Designing a nanobody against a Sphingomonas head-tail adaptor

The target is a head-tail adaptor protein from Sphingomonas, or possibly one domain of it. The site comprises strand residues Arg12, Thr14, Leu16, Arg17, Val33 to Val38 and Ala77, together with loop residues Glu21, Asp23 and Pro67 to Pro69.

Target sequence: MSGGLAGTLRERVTVLRQGAERDALGGAAGDWVEVARVWAAPRPERSVASKDGAVRGALRWTVALRPCPVAVGDRLARGDGLLAVTAVERDPATPDRILVHAEEVA

Starting nanobody: QVQLQESGGGLVQAGGSLRLSCAASERTLSSFVVGWFRQGPGKEREFAAAITAIDSYTYYADSVKGRFTISRDNDKNTVYLQMNSLKPDDTAVYYCAAREKYVGGDDYEESDFDYWGQGTQVTVSS

Structure prediction before any mutation:
Amino acid sequence: MSGGLAGTLRERVTVLRQGAERDALGGAAGDWVEVARVWAAPRPERSVASKDGAVRGALRWTVALRPCPVAVGDRLARGDGLLAVTAVERDPATPDRILVHAEEVA
Amino acid sequence: QVQLQESGGGLVQAGGSLRLSCAASERTLSSFVVGWFRQGPGKEREFAAAITAIDSYTYYADSVKGRFTISRDNDKNTVYLQMNSLKPDDTAVYYCAAREKYVGGDDYEESDFDYWGQGTQVTVSS
């Protein structure tokens, strides 16, 4: 990975959270609402989990964000798509940013 | 549909303060991004401040940062704009606007908002 923009939060992303409403079957039905817009540095993950070396499934991302109330289950919206948050890392050694793991929403 | 009604405008001397209110009816504002836009004499309407759903974050135009404070009272279904240290350049019609659906982009643009109040005049004399 080239150095260039590493550590630079140059893209604005929007954190979306689905409301708690349920449909008649108990499934999630709430609207997605804007919780925050923060500077970020999304990076695609190119690690392949398959033993045959082929890339399978949804593309995964690591996103550095300014501190915000992002949580697992939220979505990050960016100019070309949506990322579903799967993990949030809050490292005390870097309190000025958070790392978020996410997958593209197909 | 949500209906928005601004209040609190008026005439104030430079250095003074005003508090604008944006009361909503028909629907709660708790799931909306609510913004204040303003249009000065002979100018295009411009963004001033916004507050995201669930009172998570506030955003300000550079021209008002540190002087204006946006806040939300969900019990009263009302959003406020506290304007301090007012300057003649703050003279404008102030509009409350709301949107619920996510809209892309880096900035809060007036075209992104679906519901608008009628506006309230703020005049700052020197």

All structures and binding effects here are model predictions, not experimental findings. Residues are numbered sequentially along each chain, rather than by an antibody scheme. Substitutions are always in the nanobody, and each design is built on and compared with the incumbent, the best design so far.

What does D55E, which lengthens an acidic CDR2 side chain by one carbon, do to the starting nanobody?

Result: It is predicted to bind far better. The start has no reliable placement on the target, whereas Glu55 forms a salt bridge with the target's Arg17 and rests against Arg17 and Pro69. The extra reach probably lets the acid meet the arginine. This design becomes the incumbent.

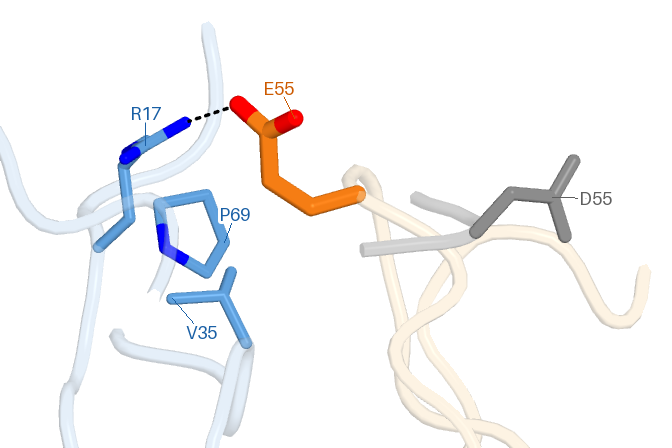
D55E near target Arg17, Val35 and Pro69, with the old side chain gray, the new one orange and target residues blue. Each close-up shows one of several predicted models, with close polar atoms joined by dashes; the text goes by what most predictions agree on, which may be fewer bonds.

How does Y108E, which replaces a CDR3 aromatic ring with an acid, compare?

Result: There is a predicted gain. Tyr108 lies against the target's Glu34 and hydrogen-bonds to it. Glu108 instead forms a salt bridge with the target's Arg37, which seems to outweigh having a like charge near Glu34. CDR2 also adjusts: Tyr59 gains a hydrogen bond to Glu34, while Ala53 and Tyr57 lose bonds to the target's backbone. Y108E is carried forward.

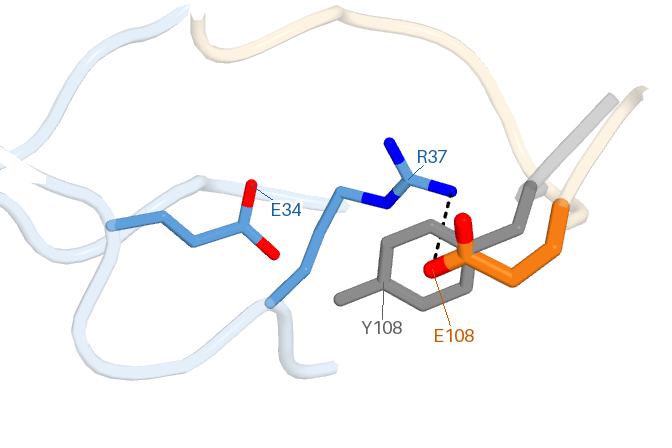
Y108E with target Glu34 and Arg37.

What happens with A53F, a large ring in place of a methyl group in CDR2?

Result: It is predicted to bind much more weakly. Ala53 only brushes the target's Glu34, and with phenylalanine the nanobody has no dependable pose. There may be too little room for a rigid ring beside this strand.

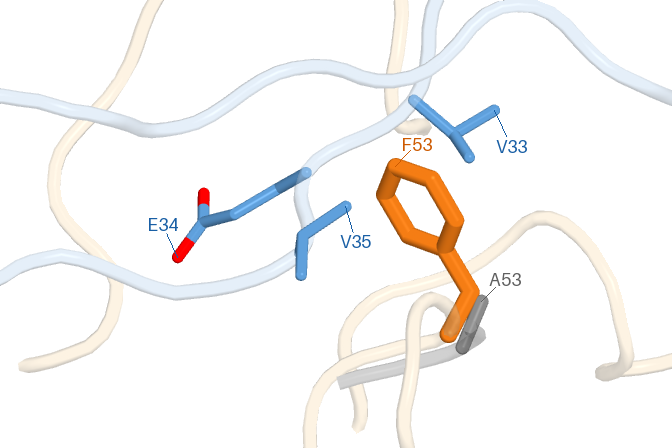
A53F with target Val33, Glu34 and Val35.

What is the effect of Y59Q, also in CDR2?

Result: The predicted loss is large. Tyr59 hydrogen-bonds to the target's Glu34 and to the backbone of Arg37, and also leans on Arg37. Glutamine gives up all of this for a hydrogen bond to the target's Arg12, apparently a poor exchange.

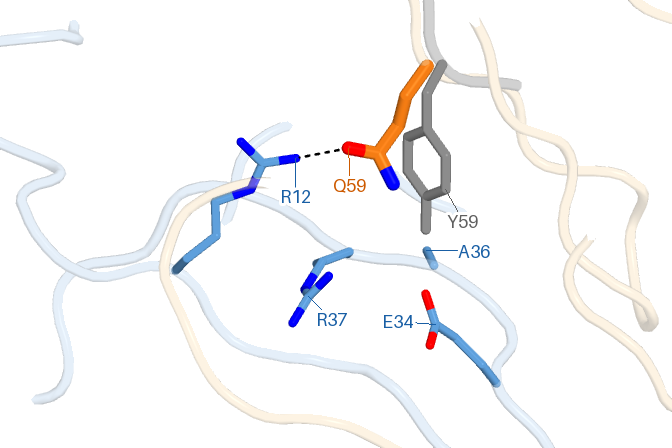
Y59Q with target Arg12, Glu34, Ala36 and Arg37.

How does Y102E, a tyrosine-to-acid change in CDR3, fare?

Result: It is predicted to diminish binding sharply. Tyr102 covers the target's Thr14, Leu16 and Ala77, while the glutamate design cannot be placed with confidence. That largely nonpolar patch probably suits a ring and offers little to a charge.

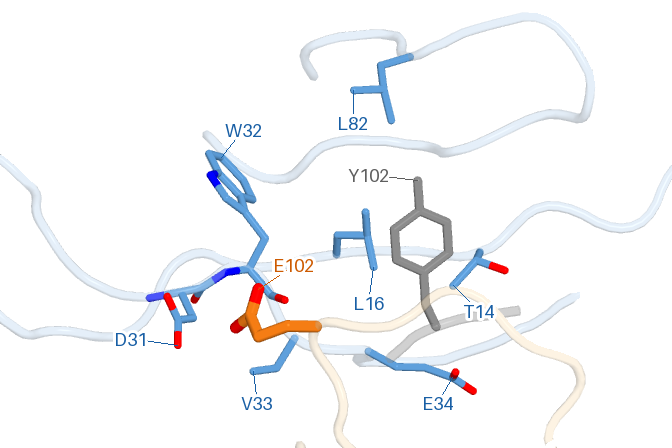
Y102E with target residues including Thr14, Leu16 and Glu34.

What follows from R99Y, which removes a positive charge from CDR3?

Result: This design is predicted to bind far worse. Arg99 forms a salt bridge with the target's Glu34, although it also lies near the positive Arg37. With tyrosine no clear pose emerges, suggesting that the bridge is worth more than relief from the repulsion.

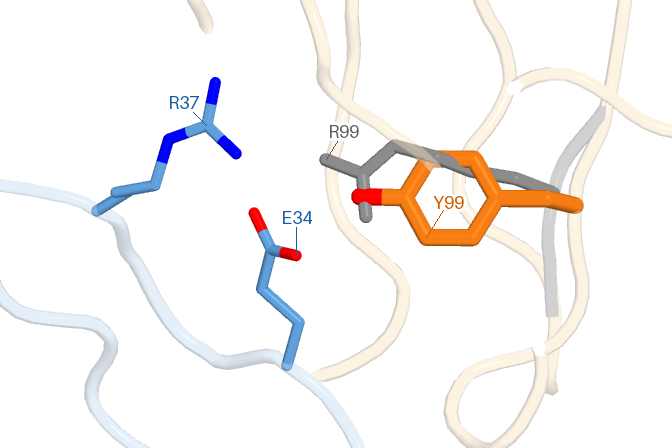
R99Y with target Glu34 and Arg37.

What about R99Q/D107P, both in CDR3?

Result: A large loss is predicted, and the pose becomes uncertain. Glutamine cannot keep Arg99's salt bridge to the target's Glu34. Asp107 hydrogen-bonds through its backbone to the target's Arg37, and proline, which constrains the backbone and lacks an amide hydrogen, could disturb that. Either substitution may be responsible.

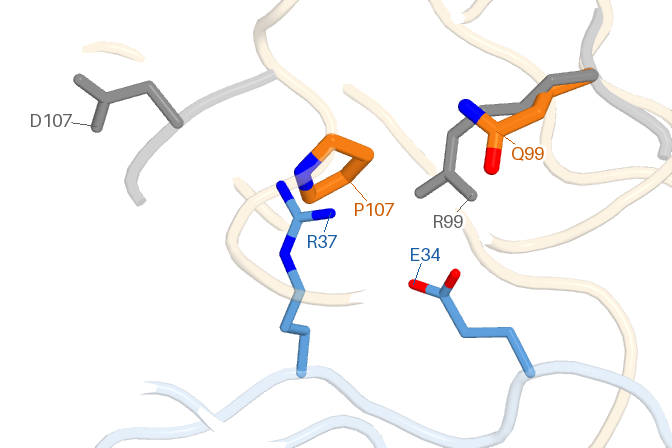
R99Q/D107P with target Glu34 and Arg37.

How does T52R/V103L, which enlarges one residue each in CDR2 and CDR3, perform?

Result: The pair is predicted to bind much more weakly, with no settled pose. Thr52 sits against the target's Glu34 and Val35 and bonds to the Val35 backbone, while Val103 uses its own backbone to bond to the target's Thr14 and Arg37. Arginine might bring unwelcome charge near Arg37, or leucine might shift CDR3; this design cannot separate the two.

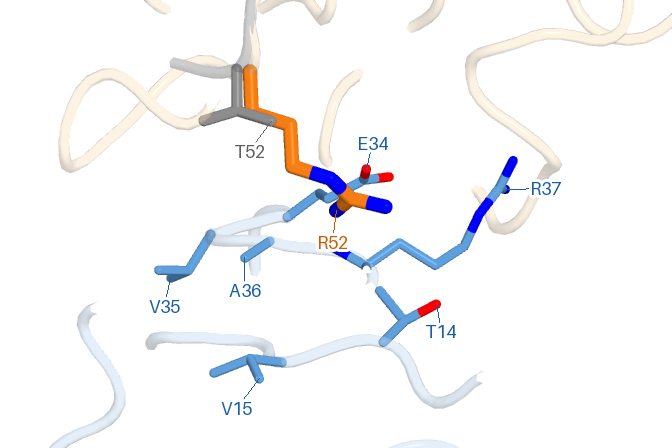
T52R with target Thr14, Val15 and Glu34 to Arg37.

What does V33T, which swaps a methyl for a hydroxyl in CDR1, do?

Result: It is predicted to diminish binding greatly. The nanobody's Val33 presses against the target's Glu34, whereas threonine hardly reaches it. The two side chains are similar in shape, so nonpolar character is probably what matters.

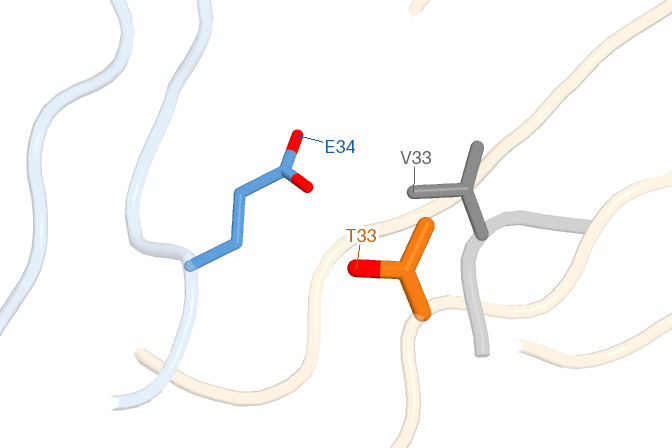
V33T with target Glu34.

How does A53R, a long, flexible, charged side chain in CDR2, compare?

Result: It is predicted to bind worse, though the loss is smaller than with phenylalanine. In place of alanine's light touch on the target's Glu34, arginine lies against the target's Val33 and makes no salt bridge. Both substitutions fit a preference for a small residue, with flexibility perhaps softening the cost.

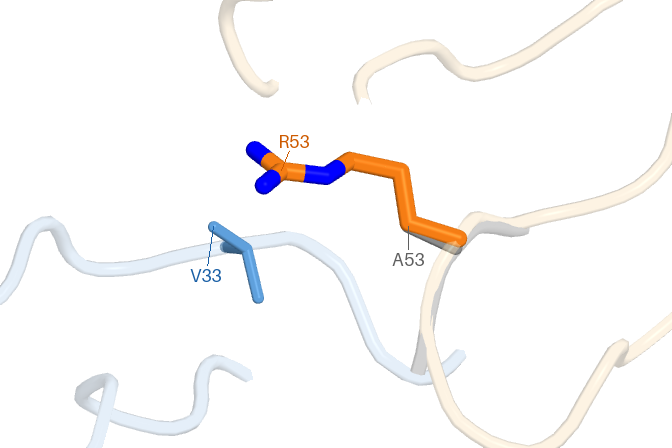
A53R with target Val33.

What comes of S31T/T52Y, in CDR1 and CDR2?

Result: Together they are predicted to boost binding. Tyr52 lacks threonine's bond to the backbone of the target's Val35, but extends its packing from Glu34 and Val35 to Ala36 and Arg37. Ser31 grazes the target's Val33, and Thr31 grazes Glu21 as well. Nearby, Ala53 regains its backbone bond to Glu34, and Tyr59 trades its bonds to Glu34 and Arg37 for one to the target's Arg12. The ring's broader coverage is a plausible cause, but neither substitution is tested alone. Both join the incumbent.

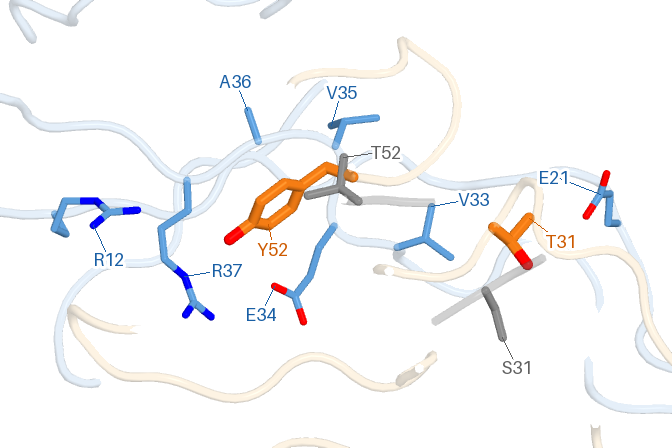
S31T/T52Y with target Arg12, Glu21 and Val33 to Arg37.

How does F32H/Y59Q, in CDR1 and CDR2, fare on this incumbent?

Result: Predicted binding is about the same. Neither Phe32 nor His32 makes lasting contact with the target. Gln59 keeps tyrosine's hydrogen bond to the target's Arg12, though not its packing, and the nanobody's Glu100 comes near the like-charged Asp31 of the target. The incumbent stays.

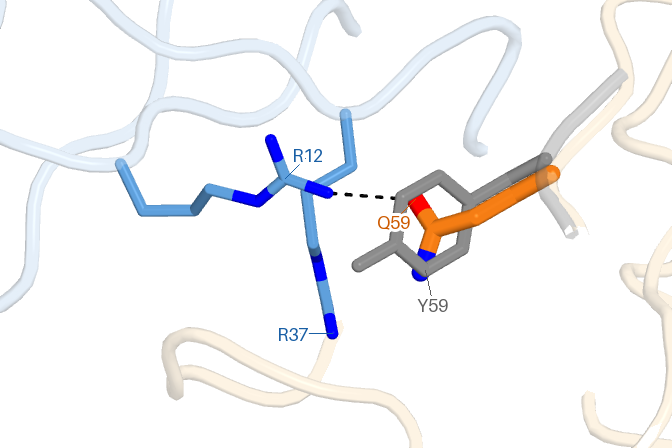
Y59Q with target Arg12 and Arg37.

What does Y59Q do alone in this background?

Result: Again, predicted binding is essentially unchanged, and the substitution is not kept. Earlier, glutamine cost Tyr59's bonds to the target's Glu34 and Arg37. Now tyrosine bonds to Arg12, a job glutamine can also do. The cost of a substitution evidently depends on the contacts its neighbours allow.

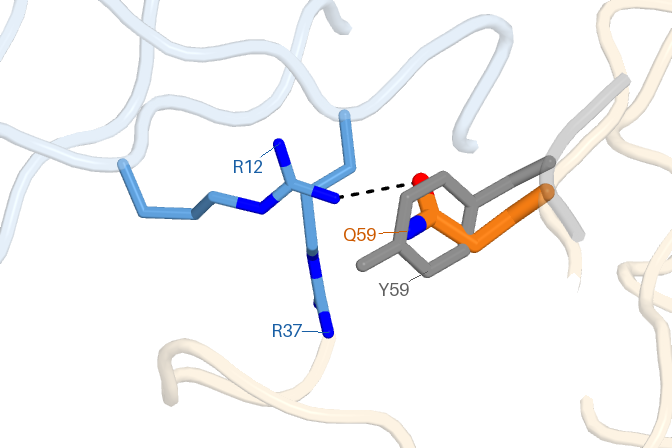
Y59Q with target Arg12 and Arg37.

What is the effect of R27D/K101R, a charge reversal in CDR1 and an exchange of basic residues in CDR3?

Result: The design is predicted to bind far worse and has no trustworthy pose. Arg27 only skims the target's Asp23, and Lys101 the target's Glu34. An acid near Asp23 could be repelled, but such slight contacts do not explain the size of the loss or identify its source.

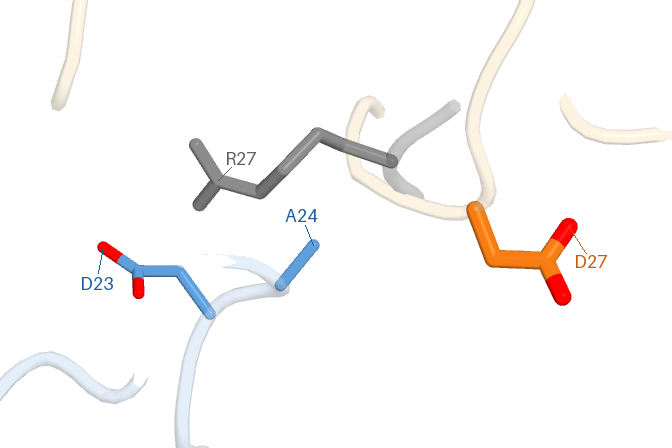
R27D with target Asp23 and Ala24.

And what does F32H do alone in CDR1?

Result: There is a large predicted loss, with no well-defined pose. Phe32 has no steady partner on the target, so it may instead support the loop's shape. Yet histidine is tolerated alongside Y59Q, and the contacts do not explain the difference.

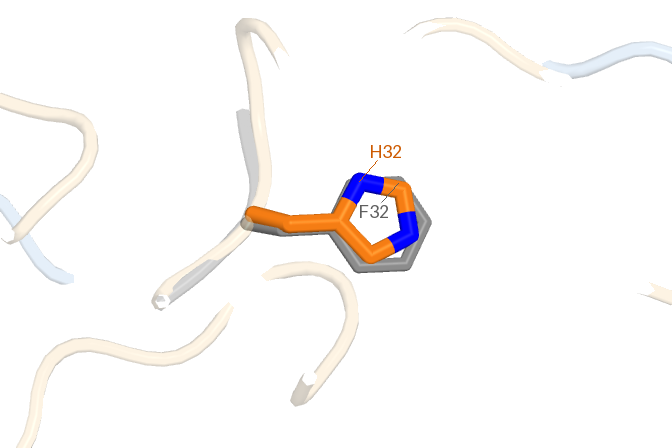
F32H, with no target residue close enough to be drawn.

What happens with E55W, which replaces the CDR2 acid with a bulky aromatic?

Result: It is predicted to bind much more weakly, and the nanobody can no longer be placed reliably. Tryptophan cannot reproduce Glu55's salt bridge with the target's Arg17 and may fit poorly beside Pro69. Since aspartate also fares poorly, this position seems to need both charge and reach.

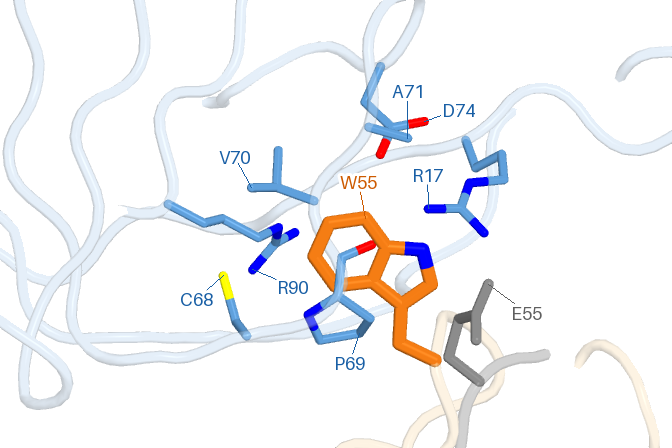
E55W with target residues including Arg17, Cys68 and Pro69.

The best design overall carries S31T/T52Y/D55E/Y108E. It is predicted to bind far better than the start, with moderate confidence in the modelled interface.

Final nanobody: QVQLQESGGGLVQAGGSLRLSCAASERTLSTFVVGWFRQGPGKEREFAAAIYAIESYTYYADSVKGRFTISRDNDKNTVYLQMNSLKPDDTAVYYCAAREKYVGGDDEEESDFDYWGQGTQVTVSS

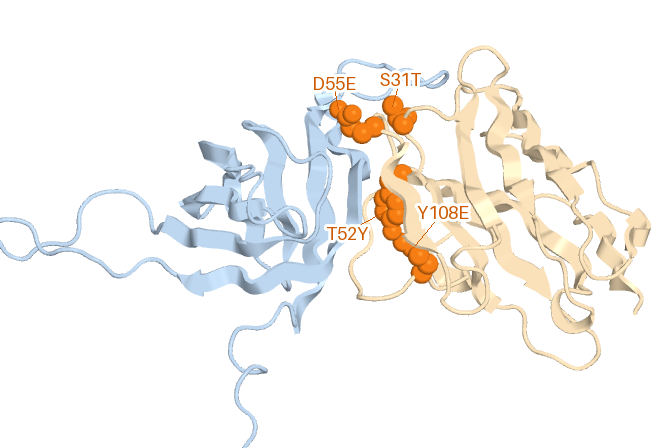
The final complex, with the target pale blue, the nanobody pale orange and the substituted side chains as orange spheres.

The predictions favor a binder that covers the target's strand from Val33 to Arg37 and pairs with the charges on and around it: glutamate at nanobody position 55 for Arg17, glutamate at 108 for Arg37, and arginine at 99 for Glu34. They favor Tyr102 over the target's Thr14, Leu16 and Ala77, valine at 33 against Glu34, and Tyr52 along the strand, with Thr31 accompanying it. The nanobody's Ile54 and Tyr57 add packing and Val103 adds backbone bonds, though none is varied alone. Position 59 accepts tyrosine or glutamine once its partner is the target's Arg12.

The predictions argue against bulk at 53, a polar residue at 33, an acid at 102, and loss of the charge at 55 or 99. They also suggest caution in CDR1, where even a residue with no steady target contact can matter.